A tyrosine sits in the middle of a β-sheet face on the target, a lipocalin-like domain-containing protein from Hyphomicrobiales. Around it lie small polar side chains and several arginines. The binder is a helical 90-residue miniprotein.

Target: MKPLIRKAAPVLLATAALAGVFMSTPSKLASASAVDGLLGSWRGGGTARYTSGSERLSCNAYYRGGGSSLGLSVICNSPTSKVHIRSNLRVSGNSVSGSWEERTYNAAGSASGSLTPGRLNIRISGTVNGSMTVNFTQSRQSVSISTTGTSLRGVSMSLSRSG

Starting binder: MSEAEKIKEELVKVVEKLFKKYPEVKEKHGDRLEEYKDHDDEFFFFLMLDIYEELKKLGKDDEDVKELKRLIKEFKEVLGDDFLKQFPNL

Structure prediction before any mutation:
Amino acid sequence: MKPLIRKAAPVLLATAALAGVFMSTPSKLASASAVDGLLGSWRGGGTARYTSGSERLSCNAYYRGGGSSLGLSVICNSPTSKVHIRSNLRVSGNSVSGSWEERTYNAAGSASGSLTPGRLNIRISGTVNGSMTVNFTQSRQSVSISTTGTSLRGVSMSLSRSG
Amino acid sequence: MSEAEKIKEELVKVVEKLFKKYPEVKEKHGDRLEEYKDHDDEFFFFLMLDIYEELKKLGKDDEDVKELKRLIKEFKEVLGDDFLKQFPNL
């Protein structure tokens, strides 16, 4: 039986907050949040790195926001496993907080961190502890995850919009 | 065939009609429909929402759009997934 924490999925990828108005060119008033470019559907791949080797990941992600609340679902597949992450997050100013769960291995915990333009930094804790950095634009995102105390060392992913 | 699978087949049929009517929607979402038909029901549900919202953005409200909305609501209820219930009503 594989240890619950040996398989890393993309853990907490997302935040969203919309303050109700989108910032655009000077002809429009918008409350652009740093996560507006994240909303919707994404697809791509990455690598999970273990003490014993690595695996290629294929991932789909979906983000939907309303006000300062965001639902997130991510499914990643590798030759040996499937990982399904869900999260409920809030963004308040530059602060991010929320919970995460992984449904294949029954991992769960909390997330906290910060959001600056095009960059999300999160500490995750709970069944798995670690950190996550997301760099993103409106069309692409890259995710880097490090975990401690497990056979998983890290996860890297590159995603683009799928629609 | 489960109730979810029956509704999923109806969703595919109405979306294929809508793709014929609105080729711009097909261009945006057609590849995902083929991929997600056999994927997790959760991601199929998200695709149905994206298609419906695109149609609303384009101002479409014909009988097939109304049927899509109805079937999405039925699918969400049949899935019975508390996480999916938090996504907005149509």

Every structure and outcome here comes from computation, with no assay behind it. Each mutant is compared with its parent, the best design up to that point.

## Mutant 1

Is the Glu42→Phe mutant a stronger or weaker binder than the parent?

Prediction: Much weaker. The binder's Glu42, in helix 3, hydrogen-bonds to target Ser73 and His84 and forms a salt bridge with target Arg86. A phenyl ring can do neither job, which probably explains why the mutant cannot be placed reliably.

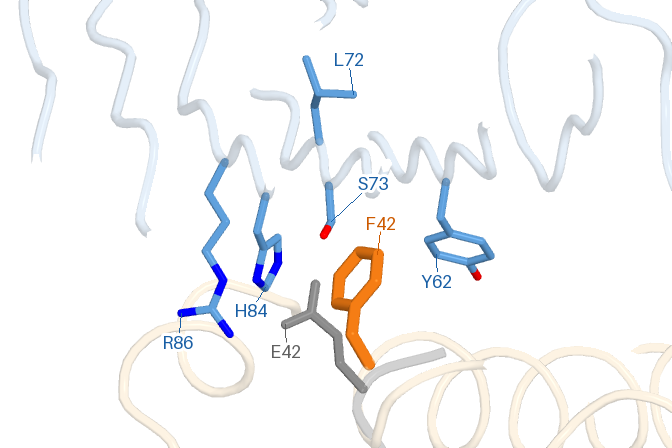
Glu42→Phe overlaid on the parent's pose near target Ser73, His84 and Arg86, with the old side chain gray, the new one orange and the target blue. Only one of the repeated predictions is pictured each time, with dashes for its possible hydrogen bonds; a bond that most other predictions lack is treated as absent in the text.

## Mutant 2

Can the mutant with Phe43→Trp, Phe83→Val and Phe87→Gln out-bind the parent?

Prediction: No, it falls far short. In the parent, Phe43 covers target Asn60, Ala61, Tyr62, Ser73 and Ile75. From helix 5, Phe83 meets target Arg86, and Phe87 meets target Tyr62 and Arg64. No dependable complex emerges with all three replaced, so blame cannot be divided.

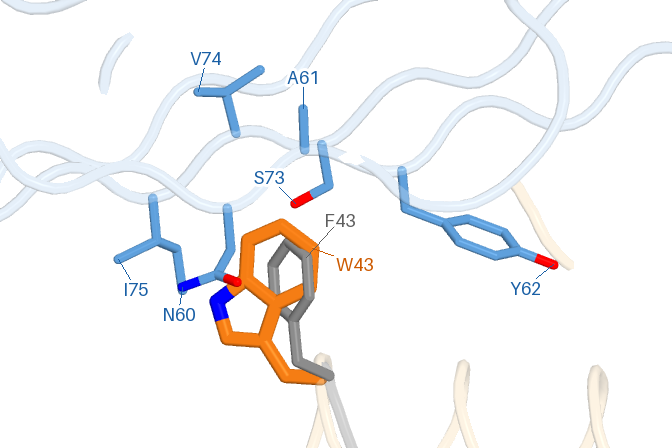
Phe43→Trp overlaid on the parent's pose near target Asn60, Tyr62 and Ile75.

## Mutant 3

What is the expected binding outcome of Phe83→Trp?

Prediction: Probably improved binding. Tryptophan keeps the contact with target Arg86, extends over target Leu72 and Ser73, and hydrogen-bonds to target Asn88. Its broader ring, which carries an NH donor, seems to suit this partly polar surface. This mutant becomes the parent.

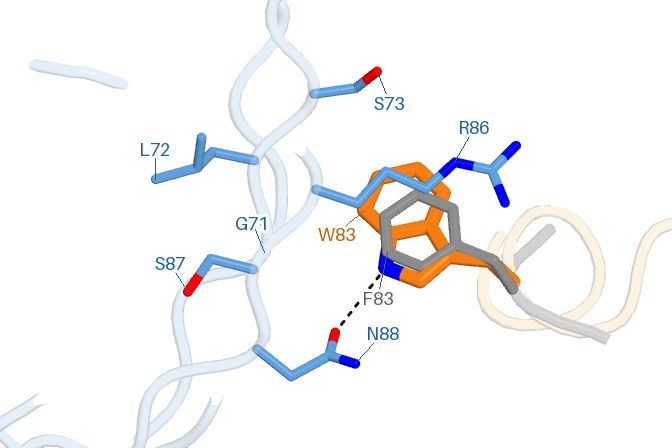
Phe83→Trp with target Leu72, Ser73, Arg86 and Asn88.

## Mutant 4

Do the loop mutations Tyr36→Phe, Asp40→Asn and Pro88→Phe weaken or strengthen binding?

Prediction: They strengthen it. Position 36 gives up its hydrogen bond to target Asn60 and settles against target Ser41 and Tyr62. Asn40 stays on target Ile75 but loses the salt bridge to target Lys82. Phe88 finds no lasting partner, whereas proline touched target Arg64. These contacts do not readily explain the gain. All three mutations carry forward.

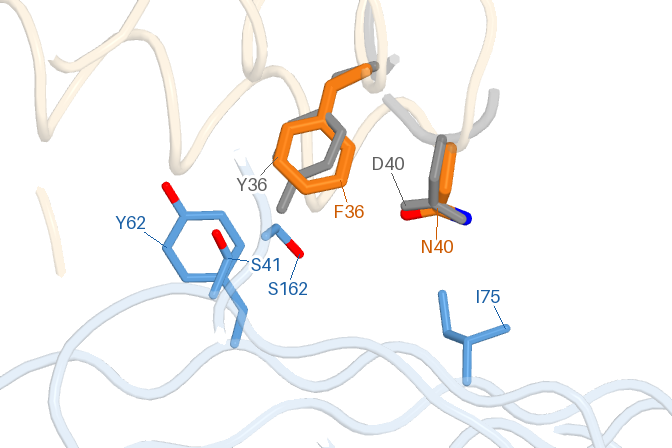
Tyr36→Phe and Asp40→Asn near target Ser41, Tyr62 and Ile75, with the earlier binder overlaid on the new pose.

## Mutant 5

Should the mutant with Leu49→Ile and Gln86→Met bind worse than the parent?

Prediction: No, it should bind far better. Oddly, both positions loosen their hold. Leu49 rested against target Arg64, while isoleucine only grazes it and Tyr62. Met86 loses glutamine's hydrogen bond to target Asn88. Elsewhere, binder Asp31 replaces Glu35 as the partner of target Arg43, and binder Lys28 reaches target Gly163. The benefit may be indirect, and neither mutation can claim it alone. Both join the parent.

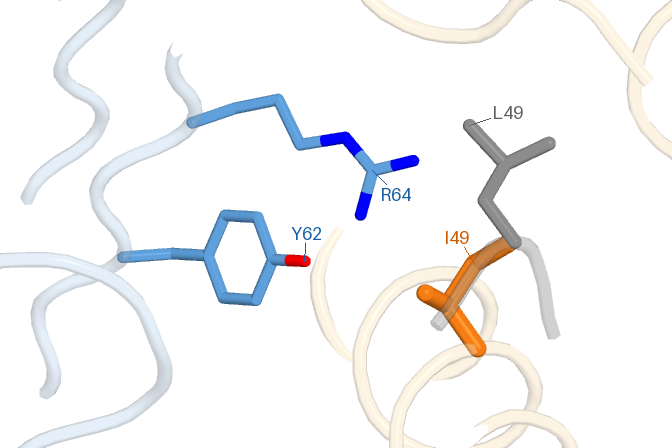
Leu49→Ile beside target Tyr62 and Arg64.

## Mutant 6

Is the Trp83→Gln mutant a stronger or weaker binder than the parent?

Prediction: Much weaker. Trp83 now spans target Gly71, Leu72, Ser73 and Arg86 and hydrogen-bonds to the backbone of target Ser87. Glutamine touches only target Arg86 and Glu101. Since tryptophan also beats phenylalanine, broad ring coverage appears to matter here.

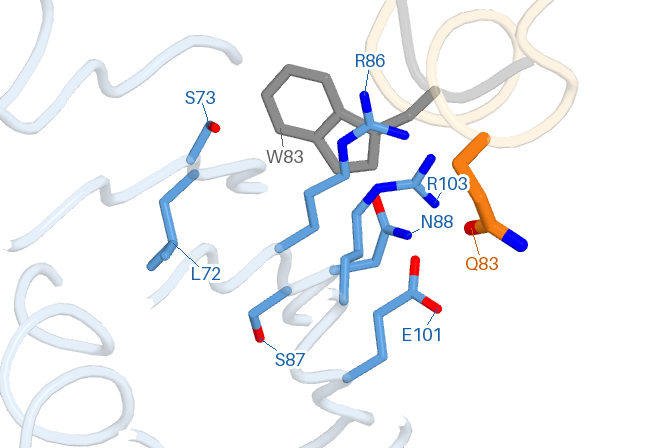
Trp83→Gln with target Leu72, Ser73, Arg86 and Glu101.

## Mutant 7

Can the mutant with Asp31→Glu, Glu42→Asp and Phe88→Met out-bind the parent?

Prediction: No, it falls well short. The shorter Asp42 still bonds to target Ser73, His84 and Arg86. Glu31, however, loses the salt bridge to target Arg43, and Met88 abandons target Tyr62 and Arg64, where the parent's Phe88 now lies. Those losses are plausible causes, though none is isolated.

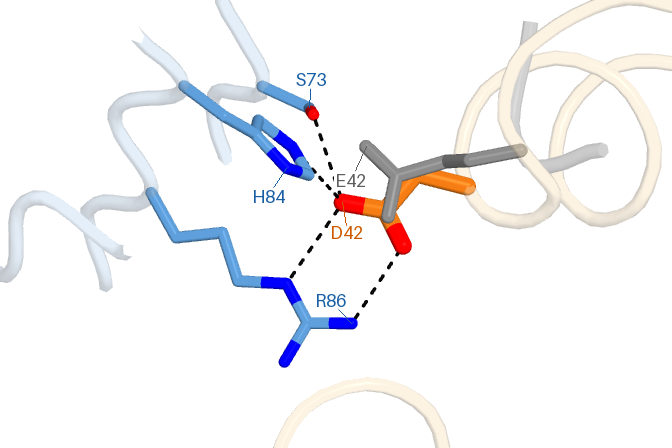
Glu42→Asp with target Ser73, His84 and Arg86.

## Mutant 8

What is the expected binding outcome of Phe43→Leu, Phe46→Val and Phe87→Asp?

Prediction: Probably greatly diminished binding. Leu43 retains only target Asn60 and Ile75, and Val46 keeps target Tyr62 but loses Ser73. Asp87 disengages from the patch its ring covered, target Arg64, Ser69, Leu70, Gly71 and Asn88. Smaller side chains apparently leave too much of the sheet bare.

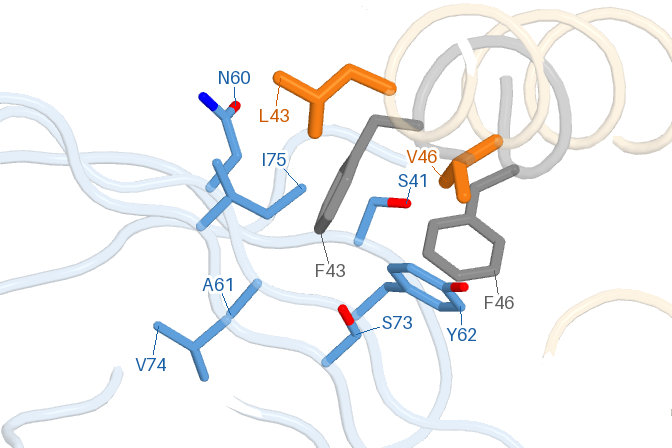
Phe43→Leu and Phe46→Val near target Asn60, Tyr62, Ser73 and Ile75.

## Mutant 9

Do Arg32→His and Phe87→Met weaken or strengthen binding?

Prediction: They weaken it sharply. Binder Arg32, in helix 2, hydrogen-bonds to target Ser41 and the backbone of target Ser162. Histidine has less reach, and methionine lacks the flat face of Phe87. Either could matter, but the mutant's placement is too uncertain to tell.

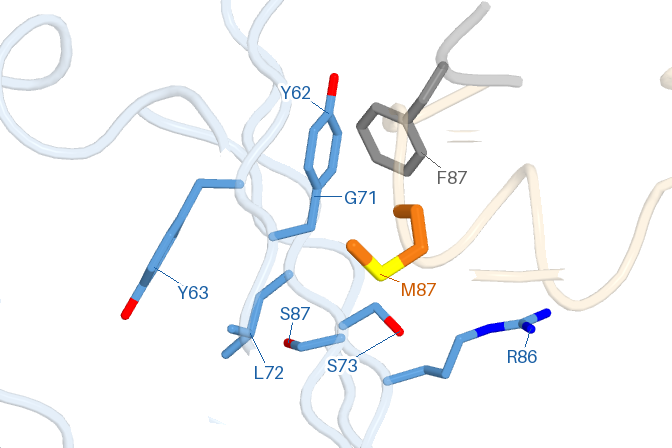
Phe87→Met overlaid on the parent's pose near target Tyr62, Gly71 and Leu72.

## Mutant 10

Should the Ile49→Asp mutant bind worse than the parent?

Prediction: Yes, far worse. Aspartate gains a salt bridge with target Arg64, yet binder Lys28, Asp31 and Phe36 lose contacts elsewhere. The cost of stripping water from a charge, or of unsettling helix 3, may outweigh the new pairing.

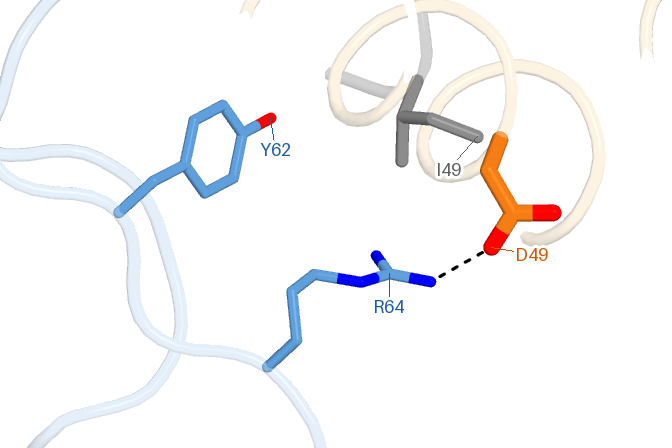
Ile49→Asp beside target Tyr62 and Arg64.

## Mutant 11

Is the mutant with Ile49→Tyr and Phe88→Tyr a stronger or weaker binder than the parent?

Prediction: Much weaker. Tyr49 lies against target Arg64 and hydrogen-bonds to it, while binder Glu53 loses its salt bridge to that arginine. Tyr88 keeps target Arg64 but leaves Tyr62. Together, the tyrosines may crowd this corner.

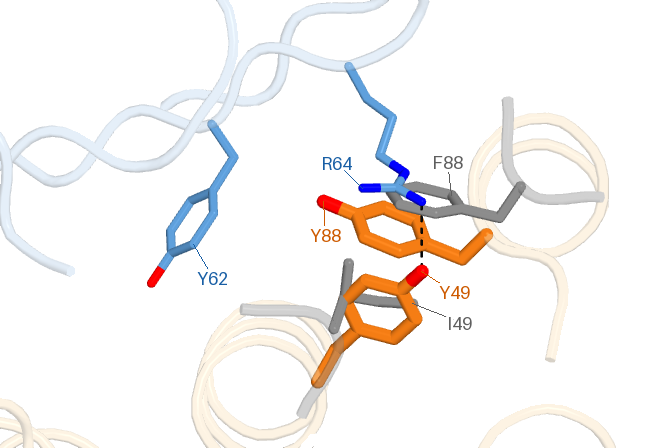
Phe88→Tyr and Ile49→Tyr around target Tyr62 and Arg64.

## Mutant 12

Can the mutant with Arg32→Met and Phe36→Leu out-bind the parent?

Prediction: No, it falls far short. Methionine touches target Gly40 and Ser41 but cannot supply arginine's hydrogen bonds. Leu36 contacts target Tyr62 instead of Asn60, where the parent's ring now sits. The missing bonds are a reasonable suspect, though leucine may contribute.

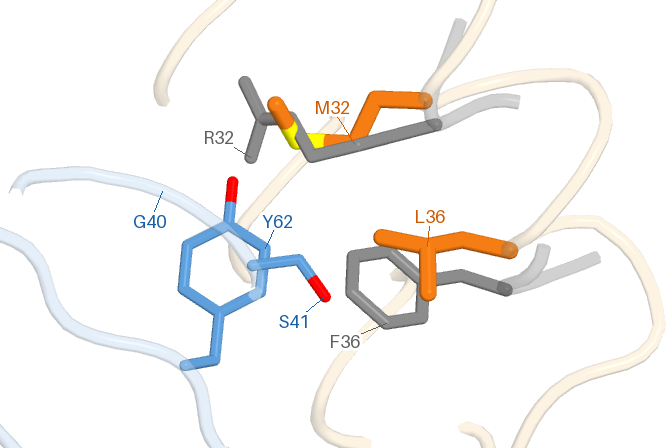
Arg32→Met and Phe36→Leu near target Gly40, Ser41 and Tyr62, with the earlier binder overlaid on the new pose.

## Mutant 13

What is the expected binding outcome of Phe46→Met?

Prediction: Probably much diminished binding. Methionine keeps target Tyr62 but loses Ser73, just as valine did. Being hydrophobic seems insufficient here: a rigid ring probably spans the two residues better than a flexible chain.

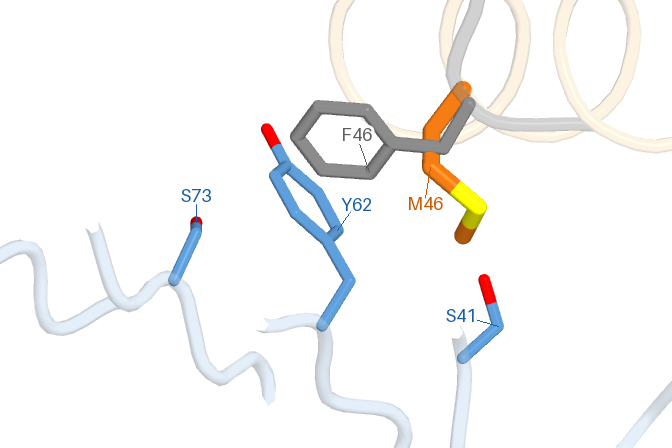
Phe46→Met with target Tyr62 and Ser73.

## Mutant 14

Do Lys28→Thr and Ile49→Val weaken or strengthen binding?

Prediction: They weaken it greatly. The short threonine no longer reaches target Gly163. Valine rests against target Arg64, while binder Asp50 loses its hydrogen bond to target Ser41. Once again, added contact at position 49 accompanies a loss, although threonine may share the blame.

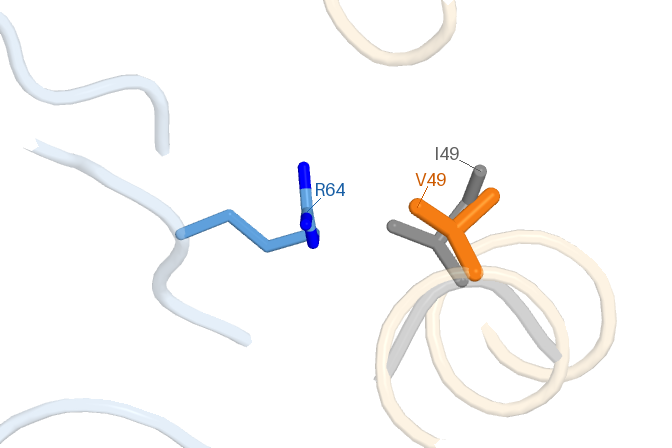
Ile49→Val beside target Arg64, with the earlier binder overlaid on the new pose.

## Mutant 15

Should the Phe36→His mutant bind worse than the parent?

Prediction: No, about the same. Histidine only brushes target Asn60, where phenylalanine sat more firmly, and binder Glu35 regains its salt bridge to target Arg43. This loop position seems to tolerate a more polar ring. The parent keeps Phe36.

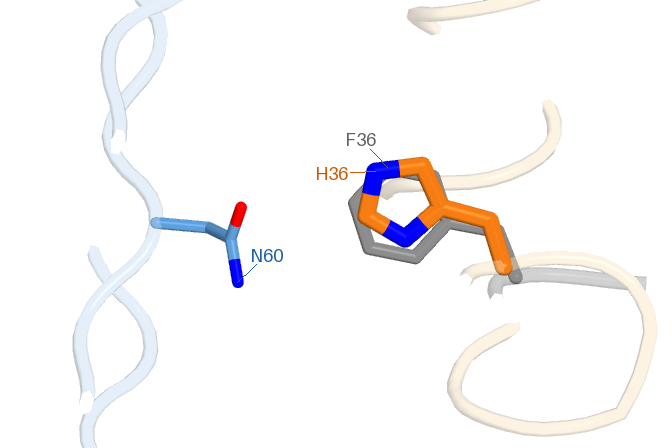
Phe36→His beside target Asn60.

## Mutant 16

Is the mutant with Phe36→His, Phe43→Ile and Phe87→Tyr a stronger or weaker binder than the parent?

Prediction: Weaker. His36 is neutral alone, which points to the other two mutations. Ile43, like leucine, reaches only target Asn60 and Ile75. Tyr87 keeps the backbone hydrogen bond to target Arg64 and adds a bond to target Asn88, but loses target Ser69 and Leu70. Reduced coverage at either position could be responsible.

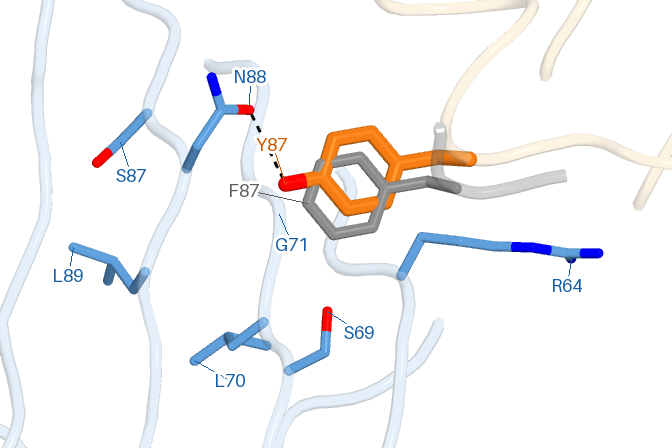
Phe87→Tyr with target Arg64, Ser69, Leu70, Gly71 and Asn88.

## What the target asks for

The best design is Mutant 5, carrying Tyr36→Phe, Asp40→Asn, Leu49→Ile, Phe83→Trp, Gln86→Met and Pro88→Phe. It is predicted to bind far better than the starting binder, with a confidently modelled interface.

Final binder: MSEAEKIKEELVKVVEKLFKKYPEVKEKHGDRLEEFKDHNDEFFFFLMIDIYEELKKLGKDDEDVKELKRLIKEFKEVLGDDWLKMFFNL

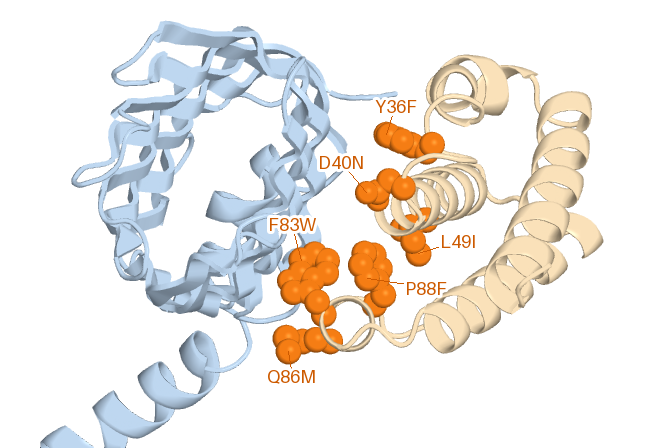
The whole final complex, with the target pale blue, the binder pale orange and the side chains changed from the start as orange spheres.

The predictions favor broad aromatic side chains laid across the sheet. Single mutations support binder Trp83 over target Gly71 to Ser73 and Arg86, and binder Phe46 across target Tyr62 and Ser73. Binder Phe43 and Phe87 also cover wide patches, and Phe88 lies by target Tyr62 and Arg64, though these three are tested only in combinations.

Among polar contacts, the predictions favor an acid at binder position 42, facing target Ser73, His84 and Arg86. With less certainty, they favor binder Arg32 bonding to target Ser41 and Ser162. Position 36 accepts phenylalanine or histidine, while position 49 fares best with an isoleucine that hardly touches the target.

They disfavor trading the central rings for smaller or more flexible side chains, making position 42 hydrophobic, and pursuing extra bonds to target Arg64 from position 49. On this surface, a new contact can come with a net loss in predicted binding.